# Side-chain swaps in a nanobody against a GrpB family protein

The target was a GrpB family protein from Bacillaceae.

Target sequence: MARKVEVTEYQPDWKAFCQSEVHRLSLVLDQEQVHFHHIGSTAVPGLAAKPIIDLLAEVPDLSWIDRRSPLIESKLGYIARGENGIAGRRYFFYETGDGTRLFHLHAYPVNHPEIERHLAFRDYLIAHPNTARSYGTLKKKLADKHPDDIDSYISGKDEFVKEAERAALKWKKGCP

Starting nanobody, numbered sequentially like the target: EVQLVESGGGLVQAGGSLRLSCVASGIILRNHDMAWYRQPPGNERDWVATIVGTKTDYADSVKGRFTVSRDNAKNTLYLQMNSLEPEDTATYYCWDFKRFIWGQGTLVTVSS

The two are predicted to dock like this:
Amino acid sequence: MARKVEVTEYQPDWKAFCQSEVHRLSLVLDQEQVHFHHIGSTAVPGLAAKPIIDLLAEVPDLSWIDRRSPLIESKLGYIARGENGIAGRRYFFYETGDGTRLFHLHAYPVNHPEIERHLAFRDYLIAHPNTARSYGTLKKKLADKHPDDIDSYISGKDEFVKEAERAALKWKKGCP
Amino acid sequence: EVQLVESGGGLVQAGGSLRLSCVASGIILRNHDMAWYRQPPGNERDWVATIVGTKTDYADSVKGRFTVSRDNAKNTLYLQMNSLEPEDTATYYCWDFKRFIWGQGTLVTVSS
């Protein structure tokens, strides 16, 4: 049984939760060697999203994060999932005691191509509010159609996401 | 049933001090990472401080003036606020990372 799909209107508190989580992670990790970004839909003001905050950690290399994975799990309560489908990533998630998913942590070594893809996508949607609203509308429709089927939800937004990512990367090349 | 109850807010003059309390029930506070947030009137909620075990971190705007601590025997989280400024006026909330819940908040008003 897949996780329940719930999409909510944008909540300003998502920014504060992300900032607080970055500081919680930093108290356990060496802050001088990691750089965090708020990514994904919760990083885009006004965008309806699942209320799960995505964090991107730029780390020196994968062995650095692998040595610290036990601390992230034992001290902070994350569950490590290795690459979870993306080569060169370390993926972690955090759930409350009742199973509510709150955070996704994506660790990439510096210069990994996925970093720019995530950042460009976020920045593009911030800069293009009509596109962000269209994406939010699509997600709400998919959540209504597939309330218990996360795989169909993800599949249903795939074309939009791929086109938006292509546009975002092209747009970012034109920025100073 | 888990509850967080903030108290200790009030009106204070600029330069003054105030200690906020957050009493927890339904959890054992020492086993939880906790935070303080604040919401200035008409604005978004801002992060103030986090405590993980005995380690603490603070927003730049309050660093050196605010101290978070806890009293595990009383199951209470504290925020000591010194050298208060009018910009510190807000409703203050405690936050439990594990249960992902807020308290009801306590209002702090700093007069110039």
């Amino acid at each position: 049984m897949a996780r329940k799909v719930e999409v909510t209107e944008y909540q300003p508190d998502w920014k504060a939760f992300c900032q607080s989580e970055v500081h919680r992670l930093s108290l356990v990790l060496d802050q001088e060697q990691v750089h965090f970004h708020h990514i994904g839909s919760t990083a885009v003001p006004g965008l309806a999203a699942k209320p799960i905050i995505d964090l991107l950690a730029e780390v020196p290399d994968l062995s650095w994060i692998d040595r610290r994975s036990p601390l992230i799990e034992s001290k902070l309560g994350y569950i490590a999932r290795g690459e979870n489908g993306i080569a060169g990533r370390r993926y972690f998630f955090y759930e409350t005691g009742d199973g509510t998913r709150l955070f996704h942590l994506h660790a990439y070594p510096v210069n990994h191509p996925e970093i720019e893809r995530h950042l460009a996508f976020r920045d593009y949607l911030i800069a293009h509010p009509n596109t962000a609203r269209s994406y939010g509308t699509l997600k709400k429709k998919l959540a209504d159609k597939h309330p218990d089927d996360i795989d169909s939800y993800i599949s249903g937004k795939d074309e939009f996401v791929k086109e938006a990512e292509r546009a975002a990367l092209k747009w970012k090349k034109g920025c100073p | 049933e888990v509850q967080l109850v903030e108290s200790g807010g009030g009106l204070v003059q600029a330069g003054g001090s105030l200690r906020l309390s957050c009493v927890a029930s339904g959890i054992i506070l020492r086993n939880h990472d906790m935070a303080w947030y604040r919401q200035p009137p008409g604005n978004e909620r801002d992060w103030v401080a986090t405590i993980v075990g005995t380690k603490t971190d603070y927003a730049d705007s309050v660093k050196g003036r605010f101290t978070v601590s806890r009293d595990n025997a009383k199951n209470t989280l504290y925020l000591q606020m010194n050298s208060l400024e009018p910009e510190d006026t807000a409703t203050y909330y405690c936050w439990d990372f594990k249960r992902f819940i807020w308290g009801q908040g306590t209002l702090v008003t700093v007069s110039s």

All structures and outcomes here were computed, and none was measured.

## Round 1: V52F

The first swap was V to F at position 52, in the binder's CDR2, where valine rested against the target's R24 and L27. Predicted binding was much weaker, and the starting sequence remained the best design so far. The variant could not be placed reliably on the target. A phenyl ring may have been too bulky for the space that valine filled.

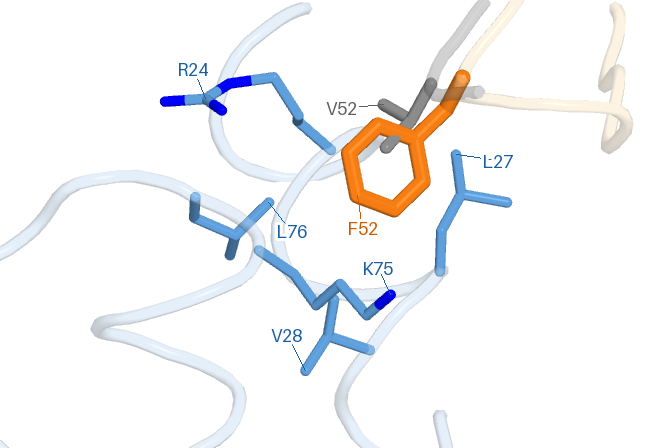
V52F with target R24, L27, V28, K75 and L76, showing the old side chain in gray, the new one in orange and the target's residues in blue. These views use one predicted model apiece and draw its polar contacts as dashes; some don't hold up in repeat predictions, and the text doesn't count them.

## Round 2: D33F

The binder's D33, in CDR1, lay against the target's R24 and formed a salt bridge with it. The swap of D to F at position 33 gave a far poorer predicted binder and was discarded. No dependable binding position emerged. Phenylalanine removed the negative charge and added bulk, either of which could have disrupted the pairing with arginine.

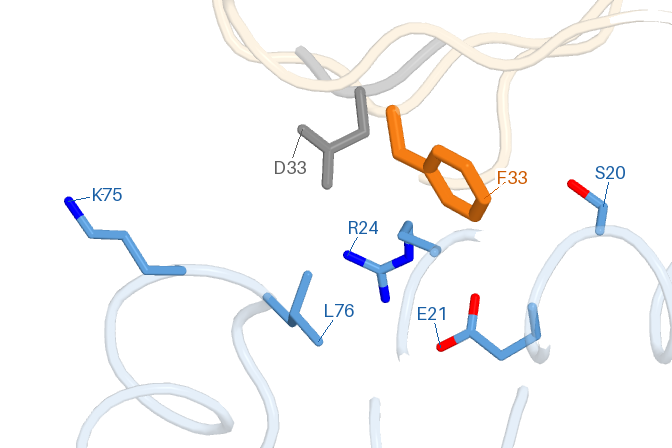
D33F with target S20, E21, R24, K75 and L76.

## Round 3: D57L

Next came D to L at position 57, in CDR2. This aspartate hydrogen-bonded to the target's H23 and touched both H23 and L27. Predicted binding was reduced, so D57 stayed. The variant's placement was uncertain. Leucine is close to aspartate in size but cannot hydrogen-bond through its side chain, which suggested that the polar link to H23 mattered.

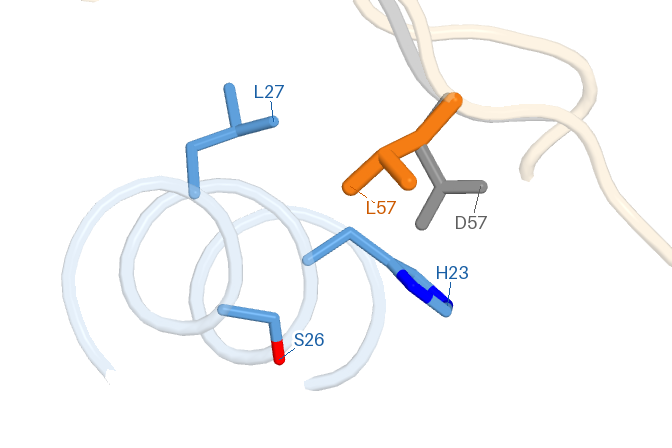
D57L with target H23, S26 and L27.

## Round 4: G53D

The swap of G to D at position 53 changed a CDR2 residue that had no consistent contact with the target. The result was a better predicted binder and became the best design so far. The new aspartate just reached the target's K75. Although the contact was light, a negative charge near that positive lysine probably added a useful attraction.

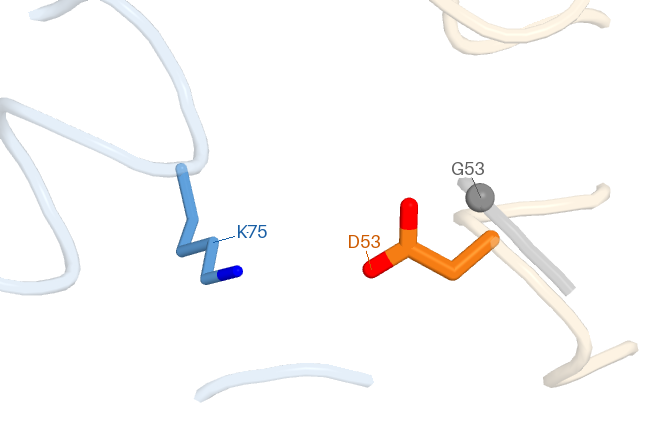
G53D with target K75.

## Round 5: D33E

On the design carrying D53, the swap was D to E at position 33, the salt-bridge partner of the target's R24. The modelled interface deteriorated sharply, and the swap was dropped. The complex had no trustworthy arrangement. Glutamate kept the charge but was one carbon longer, so the pairing apparently depended on where the carboxylate sat.

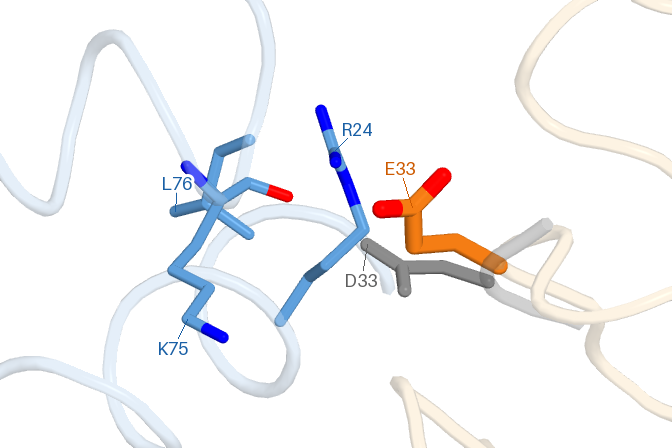
D33E with target R24, K75 and L76.

## Round 6: K98L

The binder's K98, in CDR3, shared a backbone-to-backbone hydrogen bond with the target's G97. With K to L at position 98, predicted binding was weaker, and lysine was retained. Leucine only grazed the target's Y94, T96 and G97, and the hydrogen bond was gone. A side chain can influence how its backbone lies, so the swap may have shifted the loop.

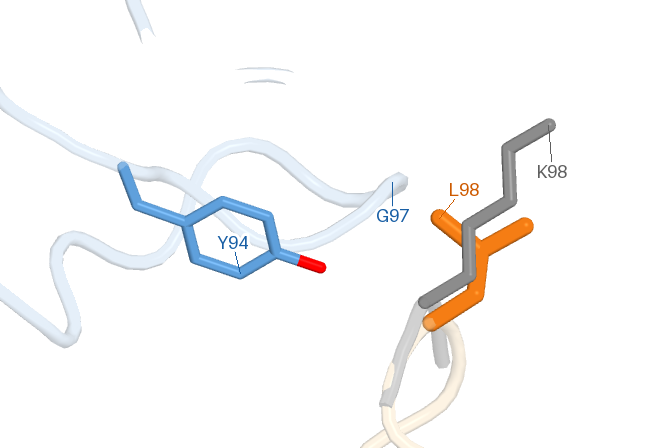
K98L with target Y94 and G97.

## Round 7: R30S

This round tested R to S at position 30, a CDR1 site with no lasting target contact. Predicted binding was essentially unchanged, and the best design so far kept R30. Serine did not engage the target either, which probably explained why losing a long, charged side chain mattered so little.

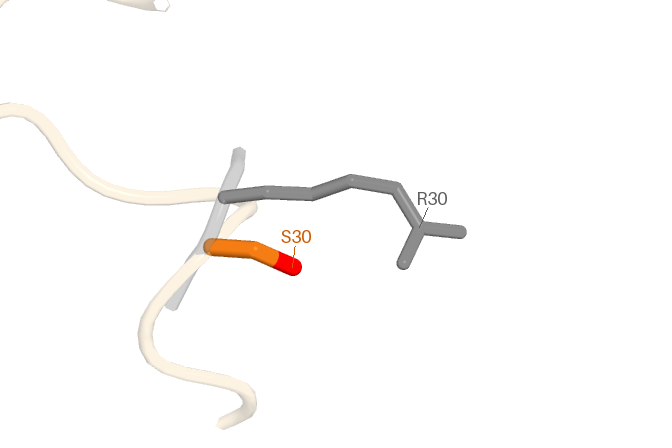
R30S, with no target residue close enough to be drawn.

## Round 8: D33T

The swap of D to T at position 33 replaced the aspartate paired with the target's R24. It produced a much poorer predicted binder and was set aside. The variant lacked a convincing docked position. Threonine is small and polar, but its neutral hydroxyl presumably could not substitute for a carboxylate in a salt bridge.

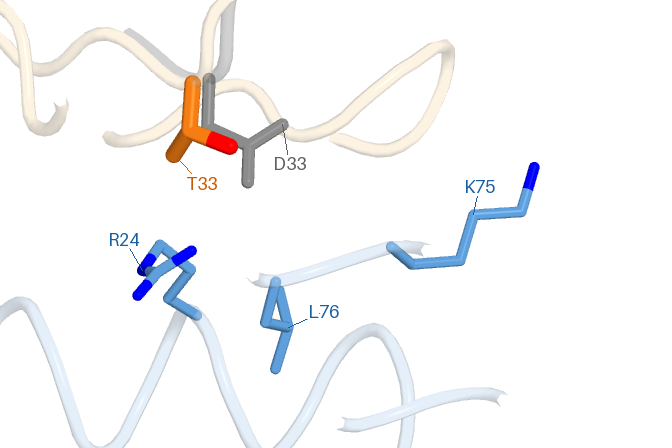
D33T with target R24, K75 and L76.

## Round 9: K55H

In CDR2, the binder's K55 lay along the target's L27 and hydrogen-bonded to its backbone. After K to H at position 55, predicted binding was greatly reduced, so lysine stayed. How the variant would sit on the target was unclear. Histidine is shorter, stiffer and usually neutral, and may have been unable to reproduce either of lysine's contacts.

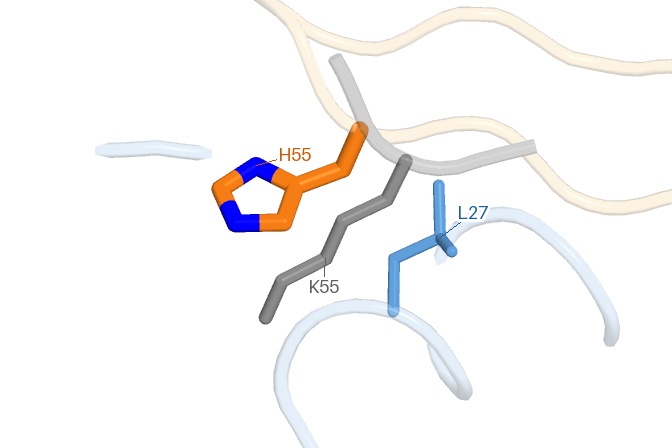
K55H with target L27.

## Round 10: F97D

The binder's F97, in CDR3, pressed against the target's S20 and R24, while its backbone hydrogen-bonded to the target's Y94. The swap of F to D at position 97 made the modelled interface deteriorate and was not kept.

Aspartate still touched R24, gained a salt bridge to it and had a hydrogen bond to Y94. However, it lost the S20 contact and put a negative charge close to the target's E21. Repulsion and the missing ring probably outweighed the new bridge.

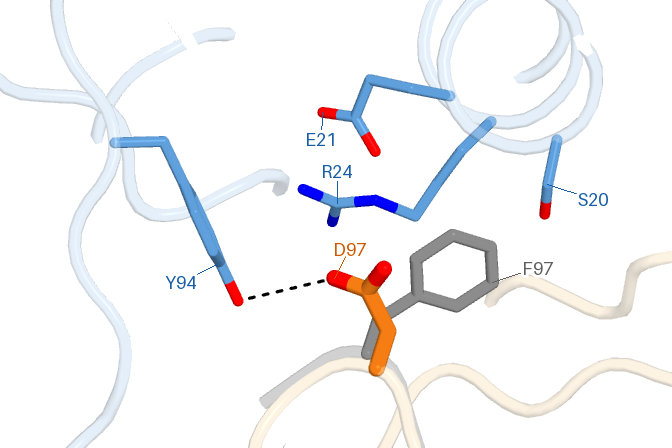
F97D with target S20, E21, R24 and Y94.

## Round 11: K55R

The swap of K to R at position 55 exchanged one positive residue for another, where lysine touched the target's L27 and bonded to its backbone. This variant was a poorer predicted binder and went no further. Arginine made both of the same contacts, so they did not explain the loss.

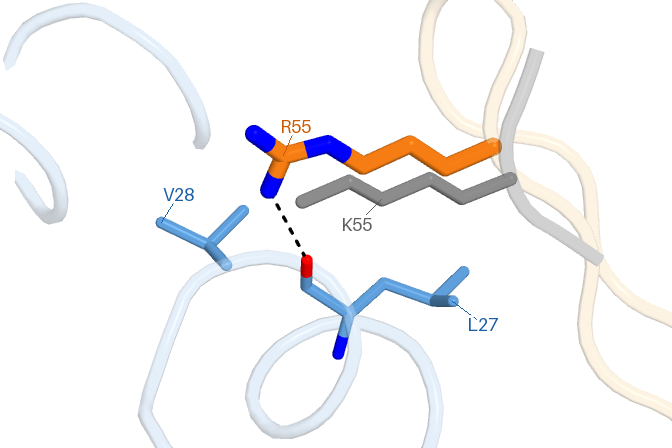
K55R with target L27 and V28.

## Round 12: V52G

With V to G at position 52, the side chain nestled against the target's R24 and L27 was removed. Predicted binding fell steeply, and valine was kept. No reliable complex was obtained. Glycine probably left a gap and loosened the backbone. Taken with phenylalanine, it suggested that this site needed a side chain of moderate size.

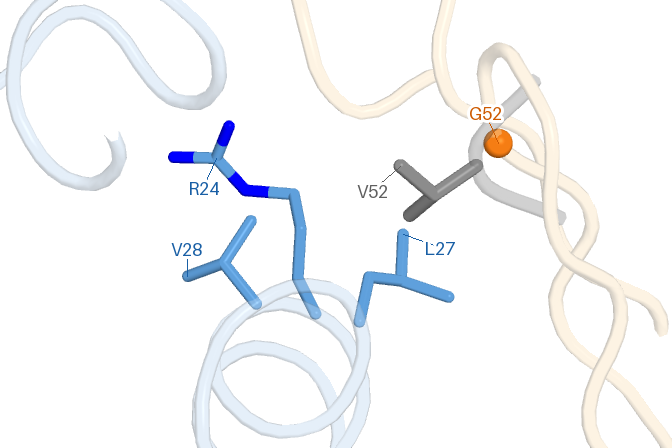
V52G with target R24, L27 and V28.

## Round 13: F97Y

The swap of F to Y at position 97 added a hydroxyl to the ring lying against the target's S20 and R24. Predicted binding was much stronger, and this variant, carrying D53 and Y97, became the best design so far.

Tyrosine kept those contacts and the backbone bond to the target's Y94, and added hydrogen bonds to both the side chain and backbone of S20. Elsewhere, the binder's framework residue Y37 gained contact with the target's F17 and lost a hydrogen bond to the backbone of the target's A16. The gain probably came from adding polar bonds while preserving the ring's fit, without the charge that aspartate had brought near E21.

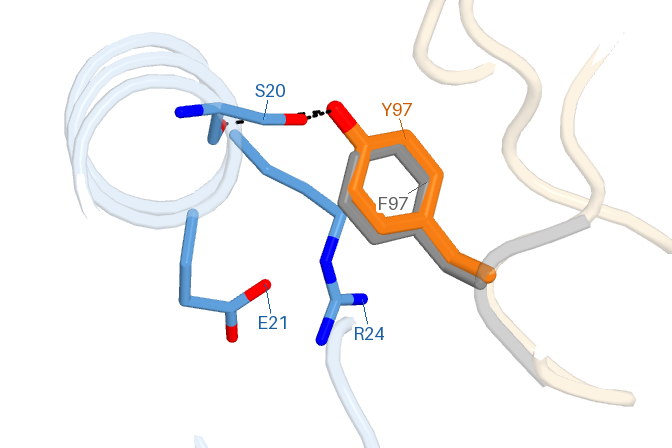
F97Y with target S20, E21 and R24.

## Round 14: V52D

On the design carrying D53 and Y97, the swap was V to D at position 52, beside the target's R24 and L27. The modelled interface deteriorated greatly, and the swap was rejected. The variant found no well-defined position. Despite the nearby arginine, a carboxylate was probably ill suited to a spot bordered by nonpolar L27.

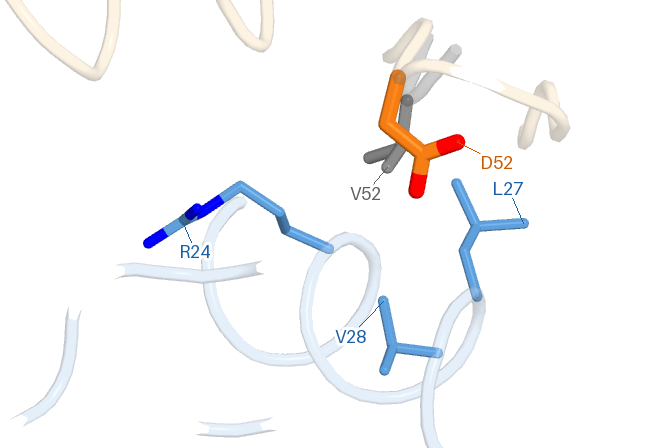
V52D laid onto the earlier design's pose, with target R24, L27 and V28.

## Round 15: N31D

The binder's N31, in CDR1, made no regular contact with the target. The swap of N to D at position 31 left predicted binding about the same and was not adopted. Aspartate also stayed clear of the target, so the added charge apparently had no partner, unlike the one at position 53.

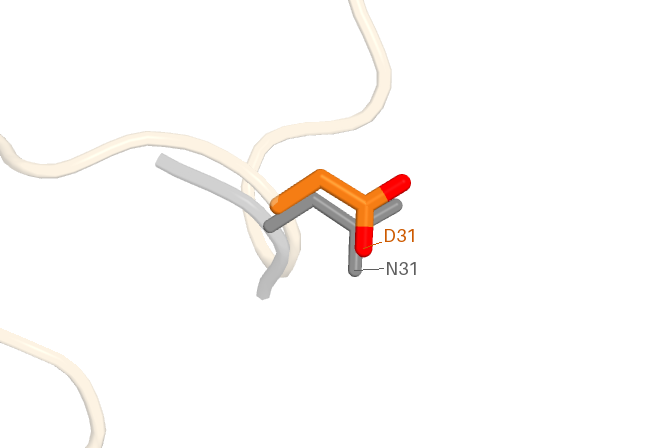
N31D, with no target residue close enough to be drawn.

## Round 16: R30S

The swap of R to S at position 30 was repeated, now with Y97 present and the arginine still lacking a stable target contact. Predicted binding again changed little, and R30 remained. Serine formed no persistent contact, consistent with a position outside the interface.

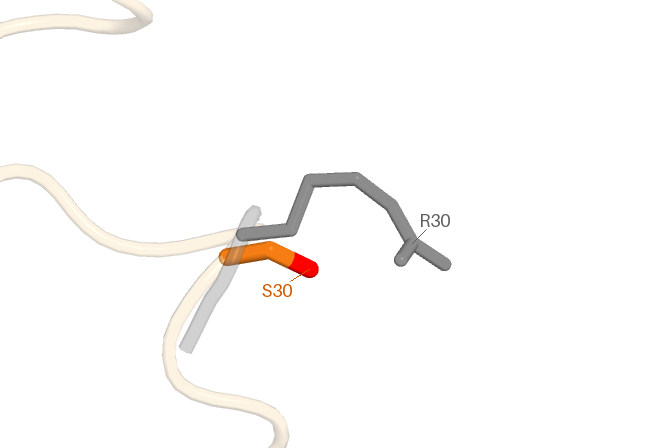
R30S, with no target residue near enough to appear.

## Round 17: D33M

The swap of D to M at position 33 put a flexible, nonpolar chain in place of the aspartate bridged to the target's R24. Predicted binding was far weaker, and D33 was retained. The variant's position on the target was unresolved. All four replacements at this site had been very costly, suggesting a need for both negative charge and short reach.

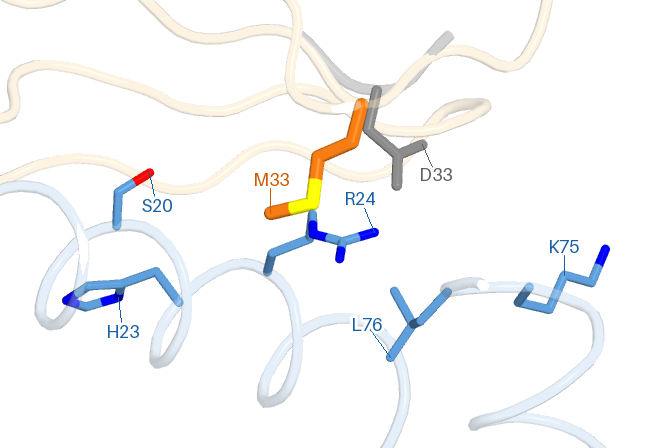
D33M laid onto the earlier design's pose, with target S20, H23, R24, K75 and L76.

## The best design and what the target wants

The best design overall carried G to D at position 53 and F to Y at position 97. It was a far better predicted binder than the start, with a confidently modelled interface in which D53 formed a salt bridge with the target's K75.

Final sequence: EVQLVESGGGLVQAGGSLRLSCVASGIILRNHDMAWYRQPPGNERDWVATIVDTKTDYADSVKGRFTVSRDNAKNTLYLQMNSLEPEDTATYYCWDYKRFIWGQGTLVTVSS

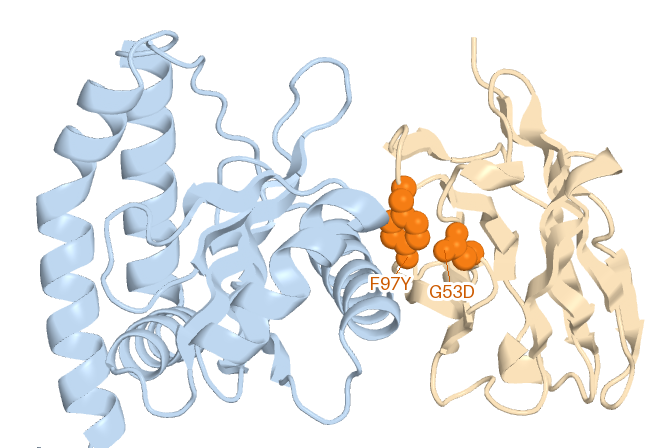
The whole final complex, with the target in pale blue, the binder in pale orange and the side chains that differ from the start as orange spheres.

The predictions favor a binder closely fitted to the target's helical surface around S20, H23, R24 and L27. On the binder, position 33 needs aspartate opposite R24, and position 52 suits a compact nonpolar valine against R24 and L27. Lysine is preferred at 55 for the L27 backbone, and aspartate at 57 for H23. Tyrosine at 97 combines a ring against S20 and R24 with hydrogen bonds to S20, while aspartate at 53 pairs with K75. Lysine is favored over leucine at 98, and positions 30 and 31 tolerated the swaps tried.

Other contacts were present but untested. The binder's Y37, W95, F100 and W102 gathered around the target's F17, the binder's W47 lay against Q19, S20 and H23, and its R45 formed a salt bridge with the target's D13.

The predictions argue against bulk, charge or a missing side chain at binder position 52, a negative charge at 97 near the target's E21, and a nonpolar residue at 57. They also caution against assuming that similar residues are interchangeable, since both glutamate at 33 and arginine at 55 weakened predicted binding.